Student: The target is the thiamine biosynthesis protein ThiS from a Thermoproteota archaeon: MRRQVRVRLEGEEVSVDASMRISELMRELGYHPEAHVPVVNGSPAPERMYLSDGDDVRFVRITVHHPGV

The starting binder is a nanobody: QVQLVESGGGSVQAGGSLRLSCAASGSTSSIRAMAWFRQAPGKGREGVAVISSGTYYADAVKGRFTISQDNAKNTLYLQMNSLKPEDTAMYYCAAGTLILLGGGVSNENLFNYWGQGTQVTVSS

Folding the sequences together gives this model.
Amino acid sequence: MRRQVRVRLEGEEVSVDASMRISELMRELGYHPEAHVPVVNGSPAPERMYLSDGDDVRFVRITVHHPGV
Amino acid sequence: QVQLVESGGGSVQAGGSLRLSCAASGSTSSIRAMAWFRQAPGKGREGVAVISSGTYYADAVKGRFTISQDNAKNTLYLQMNSLKPEDTAMYYCAAGTLILLGGGVSNENLFNYWGQGTQVTVSS
């Protein structure tokens, strides 16, 4: 078994490969980075962040009034 | 690339039993969680049972339903005993790639693959 970290993801306790970046987790679960922001422990997180034991992870939808280029 | 095909649904009198099966095929080595969900007409889809790091059940089915799997055959089962009319629903097999550690059976967003469903009808 590869090294695992225990996180709360969308309210559920899950075990995640310690080498997985938050962007990879987003894609695996079908959350698009153009439409969602990862929020870790209540704060927006960079897409390249690795997860740590005890992290609380949510994916929050981005809403824009006038989508620009 | 995982396909899930449910079977074993049907009609039964209240108090009866049914056993559902779900055959998984394709890239099944990536599966870390499997589950049964159900949806009654006009209602939302709800979790029934999950197998991952352990087994977890919705309160409404505890003691009556048993989730199990045969990893050698890539098959998930749901043994349903003491069936009630309120168990009438379309039952869906689901599979996910994350190891689930908690008993939250209702979070369908954690499951990547879904079958087409098998109908269970319990008459009074």

Where do they meet?

Tutor: The binder's CDR3 loop runs along the target strand from Glu12 to Ser15 and reaches the helix carrying Leu25, Glu28 and Leu29. Numbering is sequential along each chain, with no antibody scheme. Every structure and binding effect here is a prediction, and none is measured.

Student: What does the first step, L110Y in CDR3, do?

Tutor: It is expected to hurt badly. Binder Leu110 rests against target Leu9 and Glu12, but with tyrosine no reliable bound arrangement emerges. The ring may not fit the loop as it stands. The starting design remains the current lead.

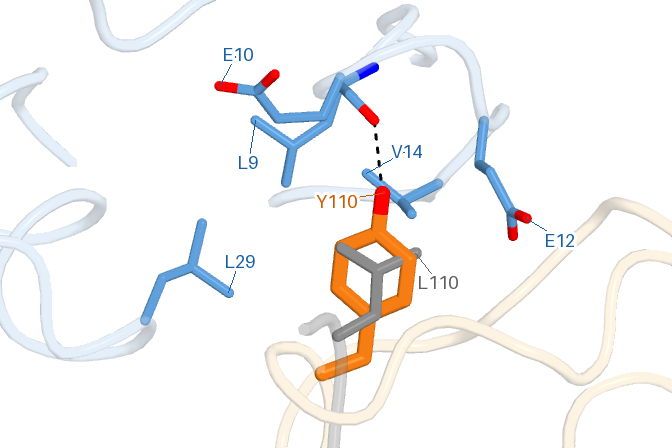
Close-up of L110Y, with the old side chain gray, the new one orange, and target Leu9, Glu10, Glu12, Val14 and Leu29 blue. Here and below, any dashes link polar atoms that lie close in one sampled model; some don't hold up in repeat predictions, and the text doesn't count them.

Student: How about I99E, G104V and N112Q together?

Tutor: The ranking is about the same, so they are dropped. Binder Glu99 keeps the backbone hydrogen bond to target Ser15 but loses isoleucine's packing. Binder Val104 and Gln112 trade hydrogen bonds with target Glu12 and Glu28 for packing against Glu12 and Leu29. Gains and losses may cancel.

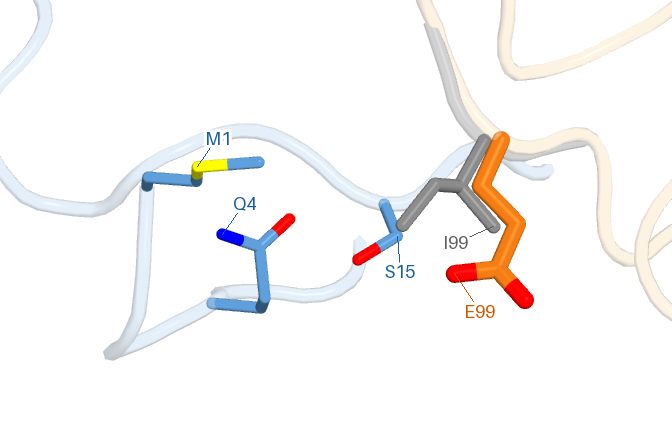
Close-up of I99E with target Met1, Gln4 and Ser15.

Student: And I99E alone?

Tutor: Again the prediction holds level, and the swap is left out. The bond to target Ser15 joins backbone to backbone, so glutamate can make it too. Isoleucine's packing there seems dispensable.

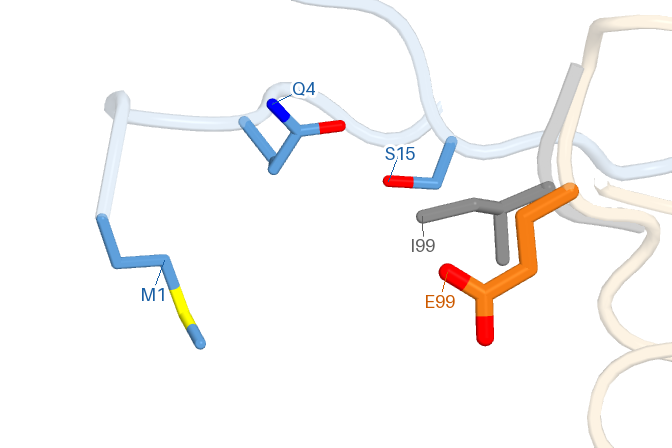
Close-up of I99E with target Met1, Gln4 and Ser15.

Student: What about L101H with N112Q?

Tutor: The pair ranks better and becomes the current lead. Like leucine, binder His101 lies against target Arg6, Glu13 and Val14 and pairs with the Glu13 backbone. It also hydrogen-bonds to Ser15, where leucine only packs. Binder Gln112 exchanges a bond to target Glu28 for contact with Leu29. Histidine's polar ring plausibly suits this spot, though neither swap is isolated.

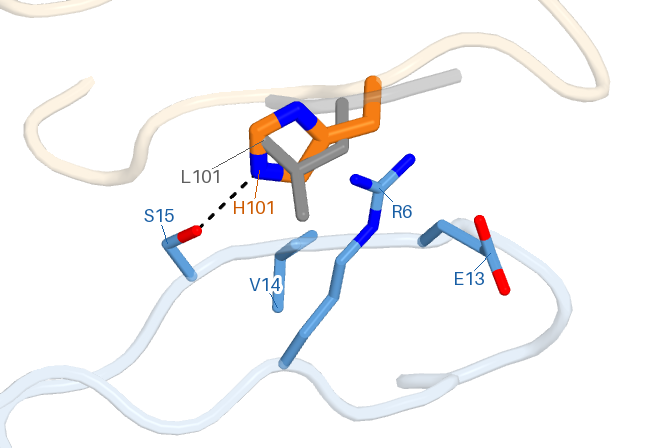
Close-up of L101H with target Arg6, Glu13, Val14 and Ser15.

Student: What follows from L98M, I99Y and Q112V?

Tutor: They are expected to hurt and are discarded. Binder Leu98 covers target Val14, Leu25 and Leu29, while methionine keeps Leu29 and shifts toward Leu9. Binder Tyr99 retains only the backbone bond to target Ser15, and binder Val112 still meets target Leu29. Leucine may fit the hydrophobic patch more closely, but the blame could be shared.

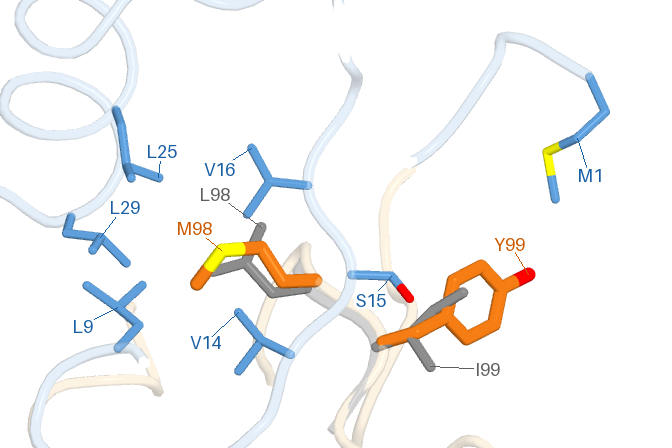
Close-up of L98M and I99Y with target Met1, Leu9, Val14, Ser15, Val16, Leu25 and Leu29.

Student: And I99N, H101W and G104K?

Tutor: That design ranks far worse and is rejected. The original residues all meet the target strand, Gly104 only lightly, but the variant has no dependable docked structure. Tryptophan might crowd the space histidine occupies, though any of the swaps could be responsible.

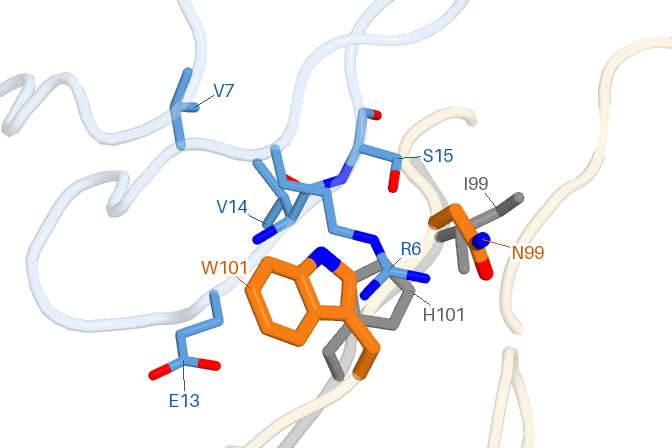
Close-up of H101W and I99N with target Arg6, Val7, Glu13, Val14 and Ser15.

Student: How do T97I, I99V and L110T fare?

Tutor: They rank worse, so the current lead stands. Binder Ile97 leans on target Glu28 and Leu29 but lacks threonine's hydroxyl for bonding to Glu28. Binder Val99 stops packing against target Ser15, and the smaller Thr110 loses target Leu9. Any of these losses may contribute.

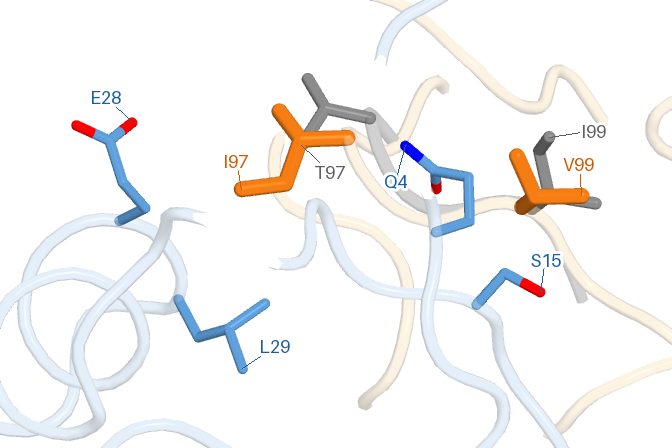
Close-up of I99V and T97I with target Gln4, Ser15, Glu28 and Leu29.

Student: What does L100I do?

Tutor: It is expected to help and joins the current lead. Binder Leu100 sits against target Val14, whereas isoleucine only grazes Glu13 and Val14, so the contacts don't explain the gain. Isoleucine branches near the backbone and favors extended conformations, which might steady this stretch.

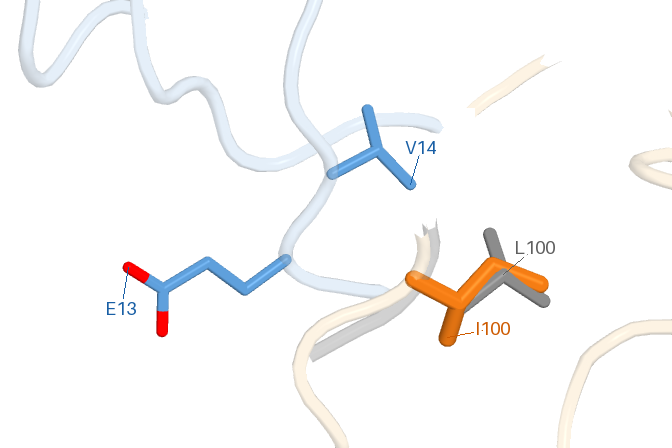
Close-up of L100I with target Glu13 and Val14.

Student: And T97S?

Tutor: The predicted effect is neutral, and threonine stays. Serine makes the same hydrogen bond to target Glu28, suggesting that threonine's methyl adds little. Binder Ile100 also meets target Glu12, without evident benefit.

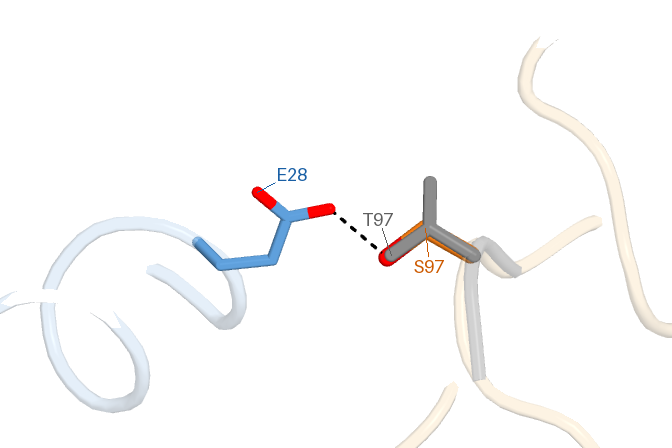
Close-up of T97S with target Glu28.

Student: What happens with I99M and H101R?

Tutor: The design ranks far worse and is set aside. Binder Arg101 reproduces histidine's contacts but brings a positive charge close to target Arg6. Binder Met99 keeps its backbone bond to target Ser15 and loses the packing. Since that loss is tolerated in I99E, repulsion is the likelier cause.

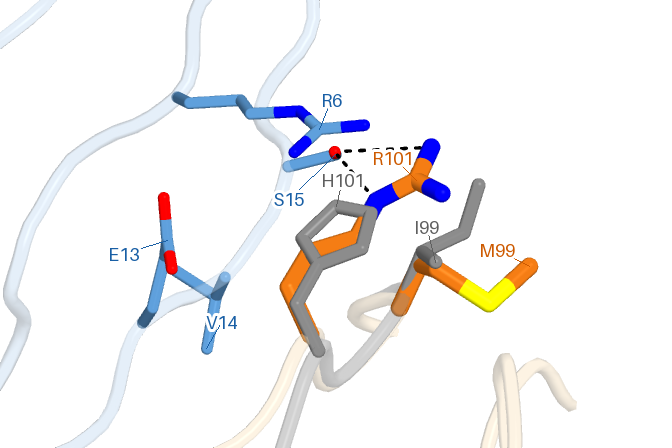
Close-up of H101R and I99M with target Arg6, Glu13, Val14 and Ser15.

Student: What about I99T, G102S and N109R?

Tutor: Together they are expected to help, and all enter the current lead. Where binder Gly102 brushes the target strand, serine hydrogen-bonds to Glu12 and the Glu13 backbone. Binder Thr99 preserves the backbone pairing with target Ser15, and binder Arg109 rests on target Tyr31 as asparagine does. Serine's bonds are a plausible benefit, but the credit belongs to the group.

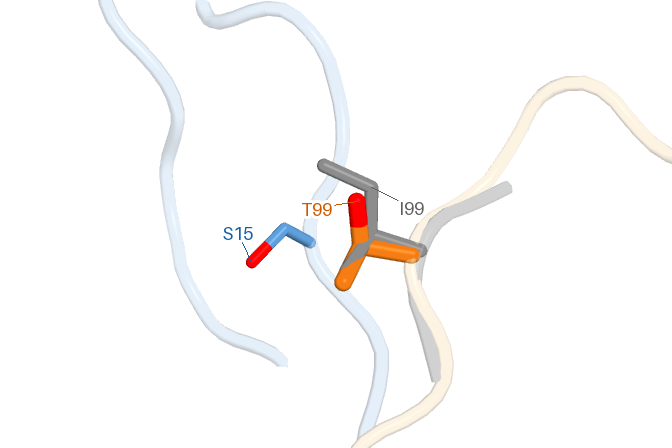
Close-up of I99T with target Ser15.

Student: How does N107A compare?

Tutor: It ranks worse, so asparagine stays. Binder Asn107 only skims target Glu10 and Glu12. Alanine settles against Glu12, and binder Arg109 gains a salt bridge to target Glu10. These apparent gains leave the decline unexplained, although asparagine may support the loop's shape.

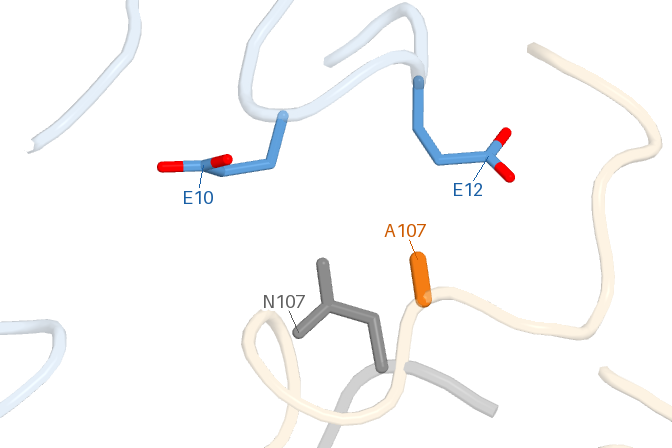
Close-up of N107A with target Glu10 and Glu12.

Student: And R32F, in CDR1, with G104V?

Tutor: The ranking hardly moves, and neither is adopted. Binder Arg32 grazes target Met1, while phenylalanine finds no lasting partner. Binder Val104 gives up glycine's backbone bond to target Glu12 for a faint touch. New contacts nearby, including binder Val105 against target Glu12, may compensate.

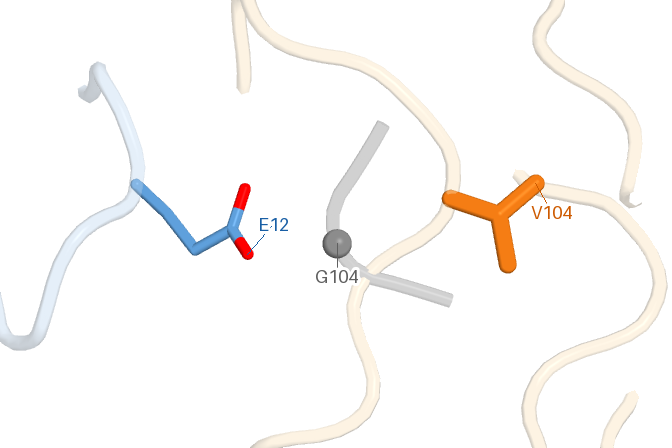
Close-up of G104V with target Glu12.

Student: What does Q112E do?

Tutor: This swap is expected to hurt and is dropped. Binder Gln112 lightly touches target Glu28 and Leu29. Glutamate has nearly the same shape but presses a negative charge against Glu28, so repulsion probably explains the loss.

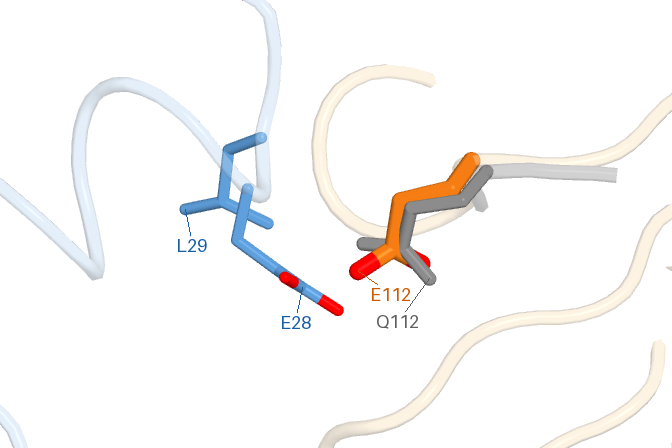
Close-up of Q112E with target Glu28 and Leu29.

Student: What if R32F, G104V and L110Y come together?

Tutor: The combination ranks better and becomes the current lead. Binder Tyr110 gives up leucine's contact with target Leu9, keeps Glu12 and Val14, and adds a hydrogen bond to Glu12. Binder Phe32 now lies against target Arg2 and Gln4, and binder Val104 against target Glu12. Binder Thr99 and Arg109 gain bonds to target Gln4 and the Leu29 backbone, respectively, while binder Leu98 and Ser102 lose some contact.

R32F with G104V is neutral on the same background, so tyrosine makes the difference here. Given its poor showing in the starting design, its value appears to depend on the surrounding residues.

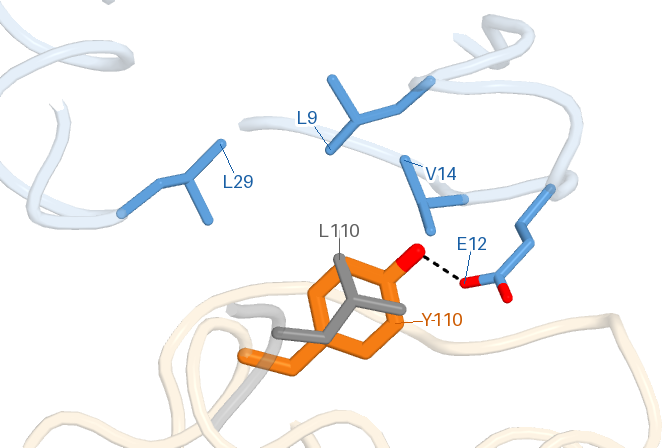
Close-up of L110Y with target Leu9, Glu12, Val14 and Leu29.

Student: How about Y56N, in CDR2, with T97S?

Tutor: No real change is predicted, so both are left out. Neither residue at binder position 56 holds onto the target. Binder Ser97 bonds to target Glu28, which threonine now just skims, but this brings no net gain.

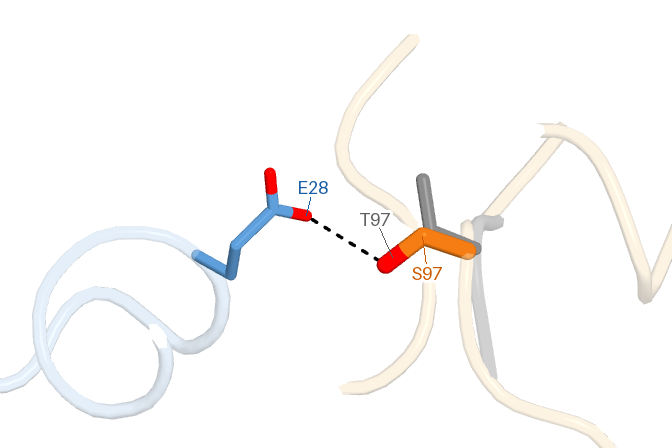
Close-up of T97S with target Glu28.

Student: And F32K?

Tutor: It ranks far worse, and phenylalanine stays. Lysine loses the ring's packing against target Arg2 and Gln4, and binder Thr99 loses its Gln4 bond. Contacts gained elsewhere don't make up for it. In this design the ring seems to brace the interface, while a positive side chain may be unwelcome near Arg2.

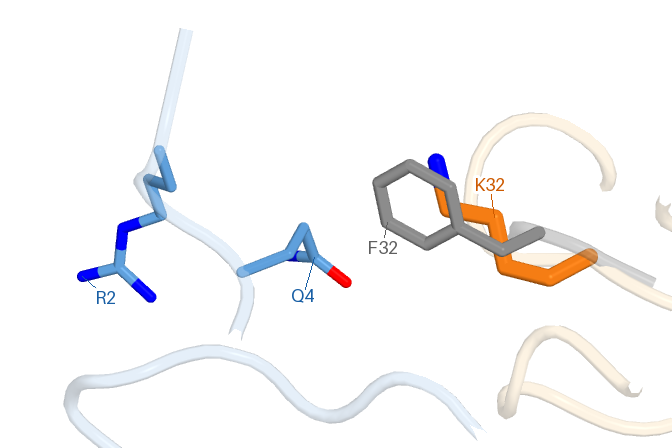
Close-up of F32K with target Arg2 and Gln4.

Student: What does the reversal I100L do?

Tutor: It is expected to hurt, so isoleucine remains. Binder Leu100 regains target Val14, but binder Phe32 leaves target Arg2 and Gln4, and binder Tyr110 loses its bond to target Glu12. Isoleucine, with little contact itself, may act by positioning other residues.

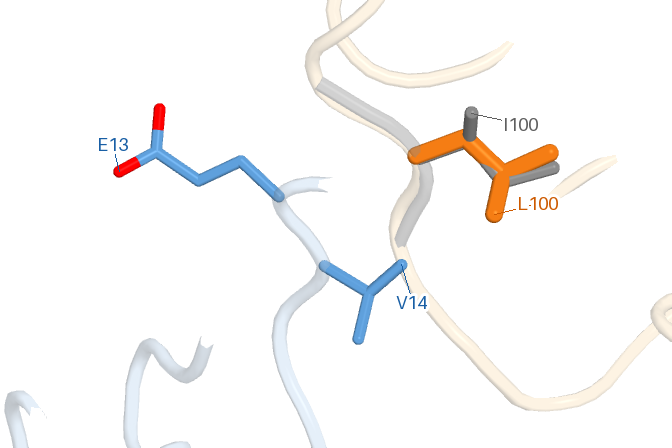
Close-up of I100L with target Glu13 and Val14.

Student: And T99E with H101L?

Tutor: The pair ranks far worse and is discarded. The backbone pairing survives, but binder Glu99 loses threonine's bond to target Gln4, and binder Leu101 loses histidine's bond to target Ser15. Binder Phe32 and Leu98 also slip off target Gln4 and Val14, respectively. The side-chain bonds probably matter, though their shares can't be separated.

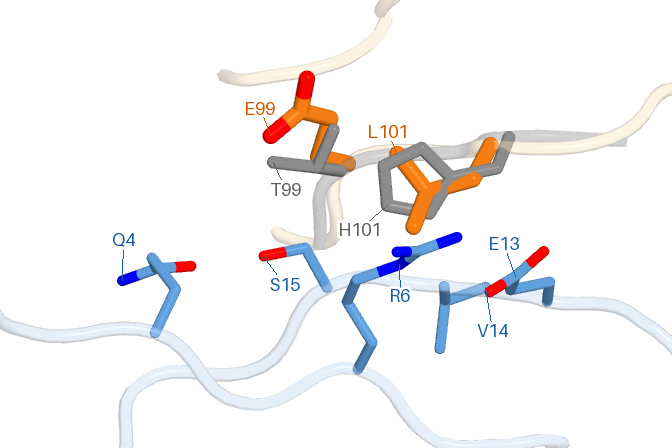
Close-up of H101L and T99E with target Gln4, Arg6, Glu13, Val14 and Ser15.

Student: Which design comes out best overall?

Tutor: The one formed by adding R32F, G104V and L110Y, which also carries I99T, L100I, L101H, G102S, N109R and N112Q. It ranks far better than the start, with a confidently predicted interface: QVQLVESGGGSVQAGGSLRLSCAASGSTSSIFAMAWFRQAPGKGREGVAVISSGTYYADAVKGRFTISQDNAKNTLYLQMNSLKPEDTAMYYCAAGTLTIHSGVVSNERYFQYWGQGTQVTVSS

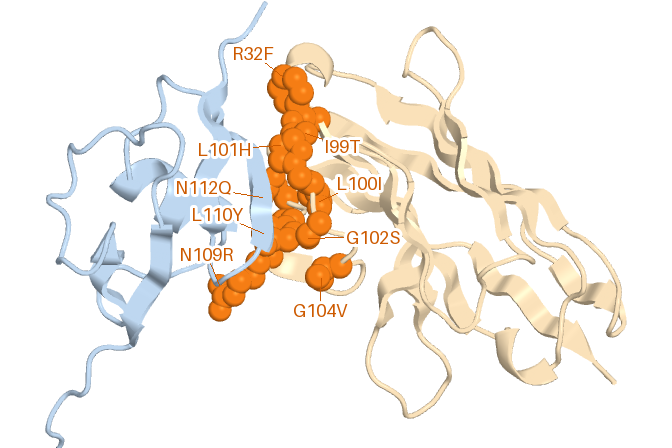
The whole final complex, with the target pale blue, the binder pale orange, and side chains that differ from the start as orange spheres.

Student: So what does this target want from a binder?

Tutor: The predictions favor a CDR3 that pairs its backbone with target Glu13 and Ser15, reinforced by uncharged polar side chains: binder Thr99 bonding to target Gln4, and binder His101 to target Ser15. They also favor isoleucine at binder position 100 and asparagine at 107, perhaps for loop shape.

Around that strand, hydrophobic and aromatic groups supply packing: binder Leu98 on target Val14, binder Phe32 on target Arg2 and Gln4, and binder Val104 and Tyr110 on target Glu12. The rings pay off only in a suitable background. Near the helix, binder Arg109 and Gln112 bond to the target's backbone.

The predictions argue against like charges at close range: arginine at binder position 101 beside target Arg6, or glutamate at 112 beside target Glu28. They also disfavor replacing binder Phe32 with lysine, and possibly a ring as bulky as tryptophan at 101.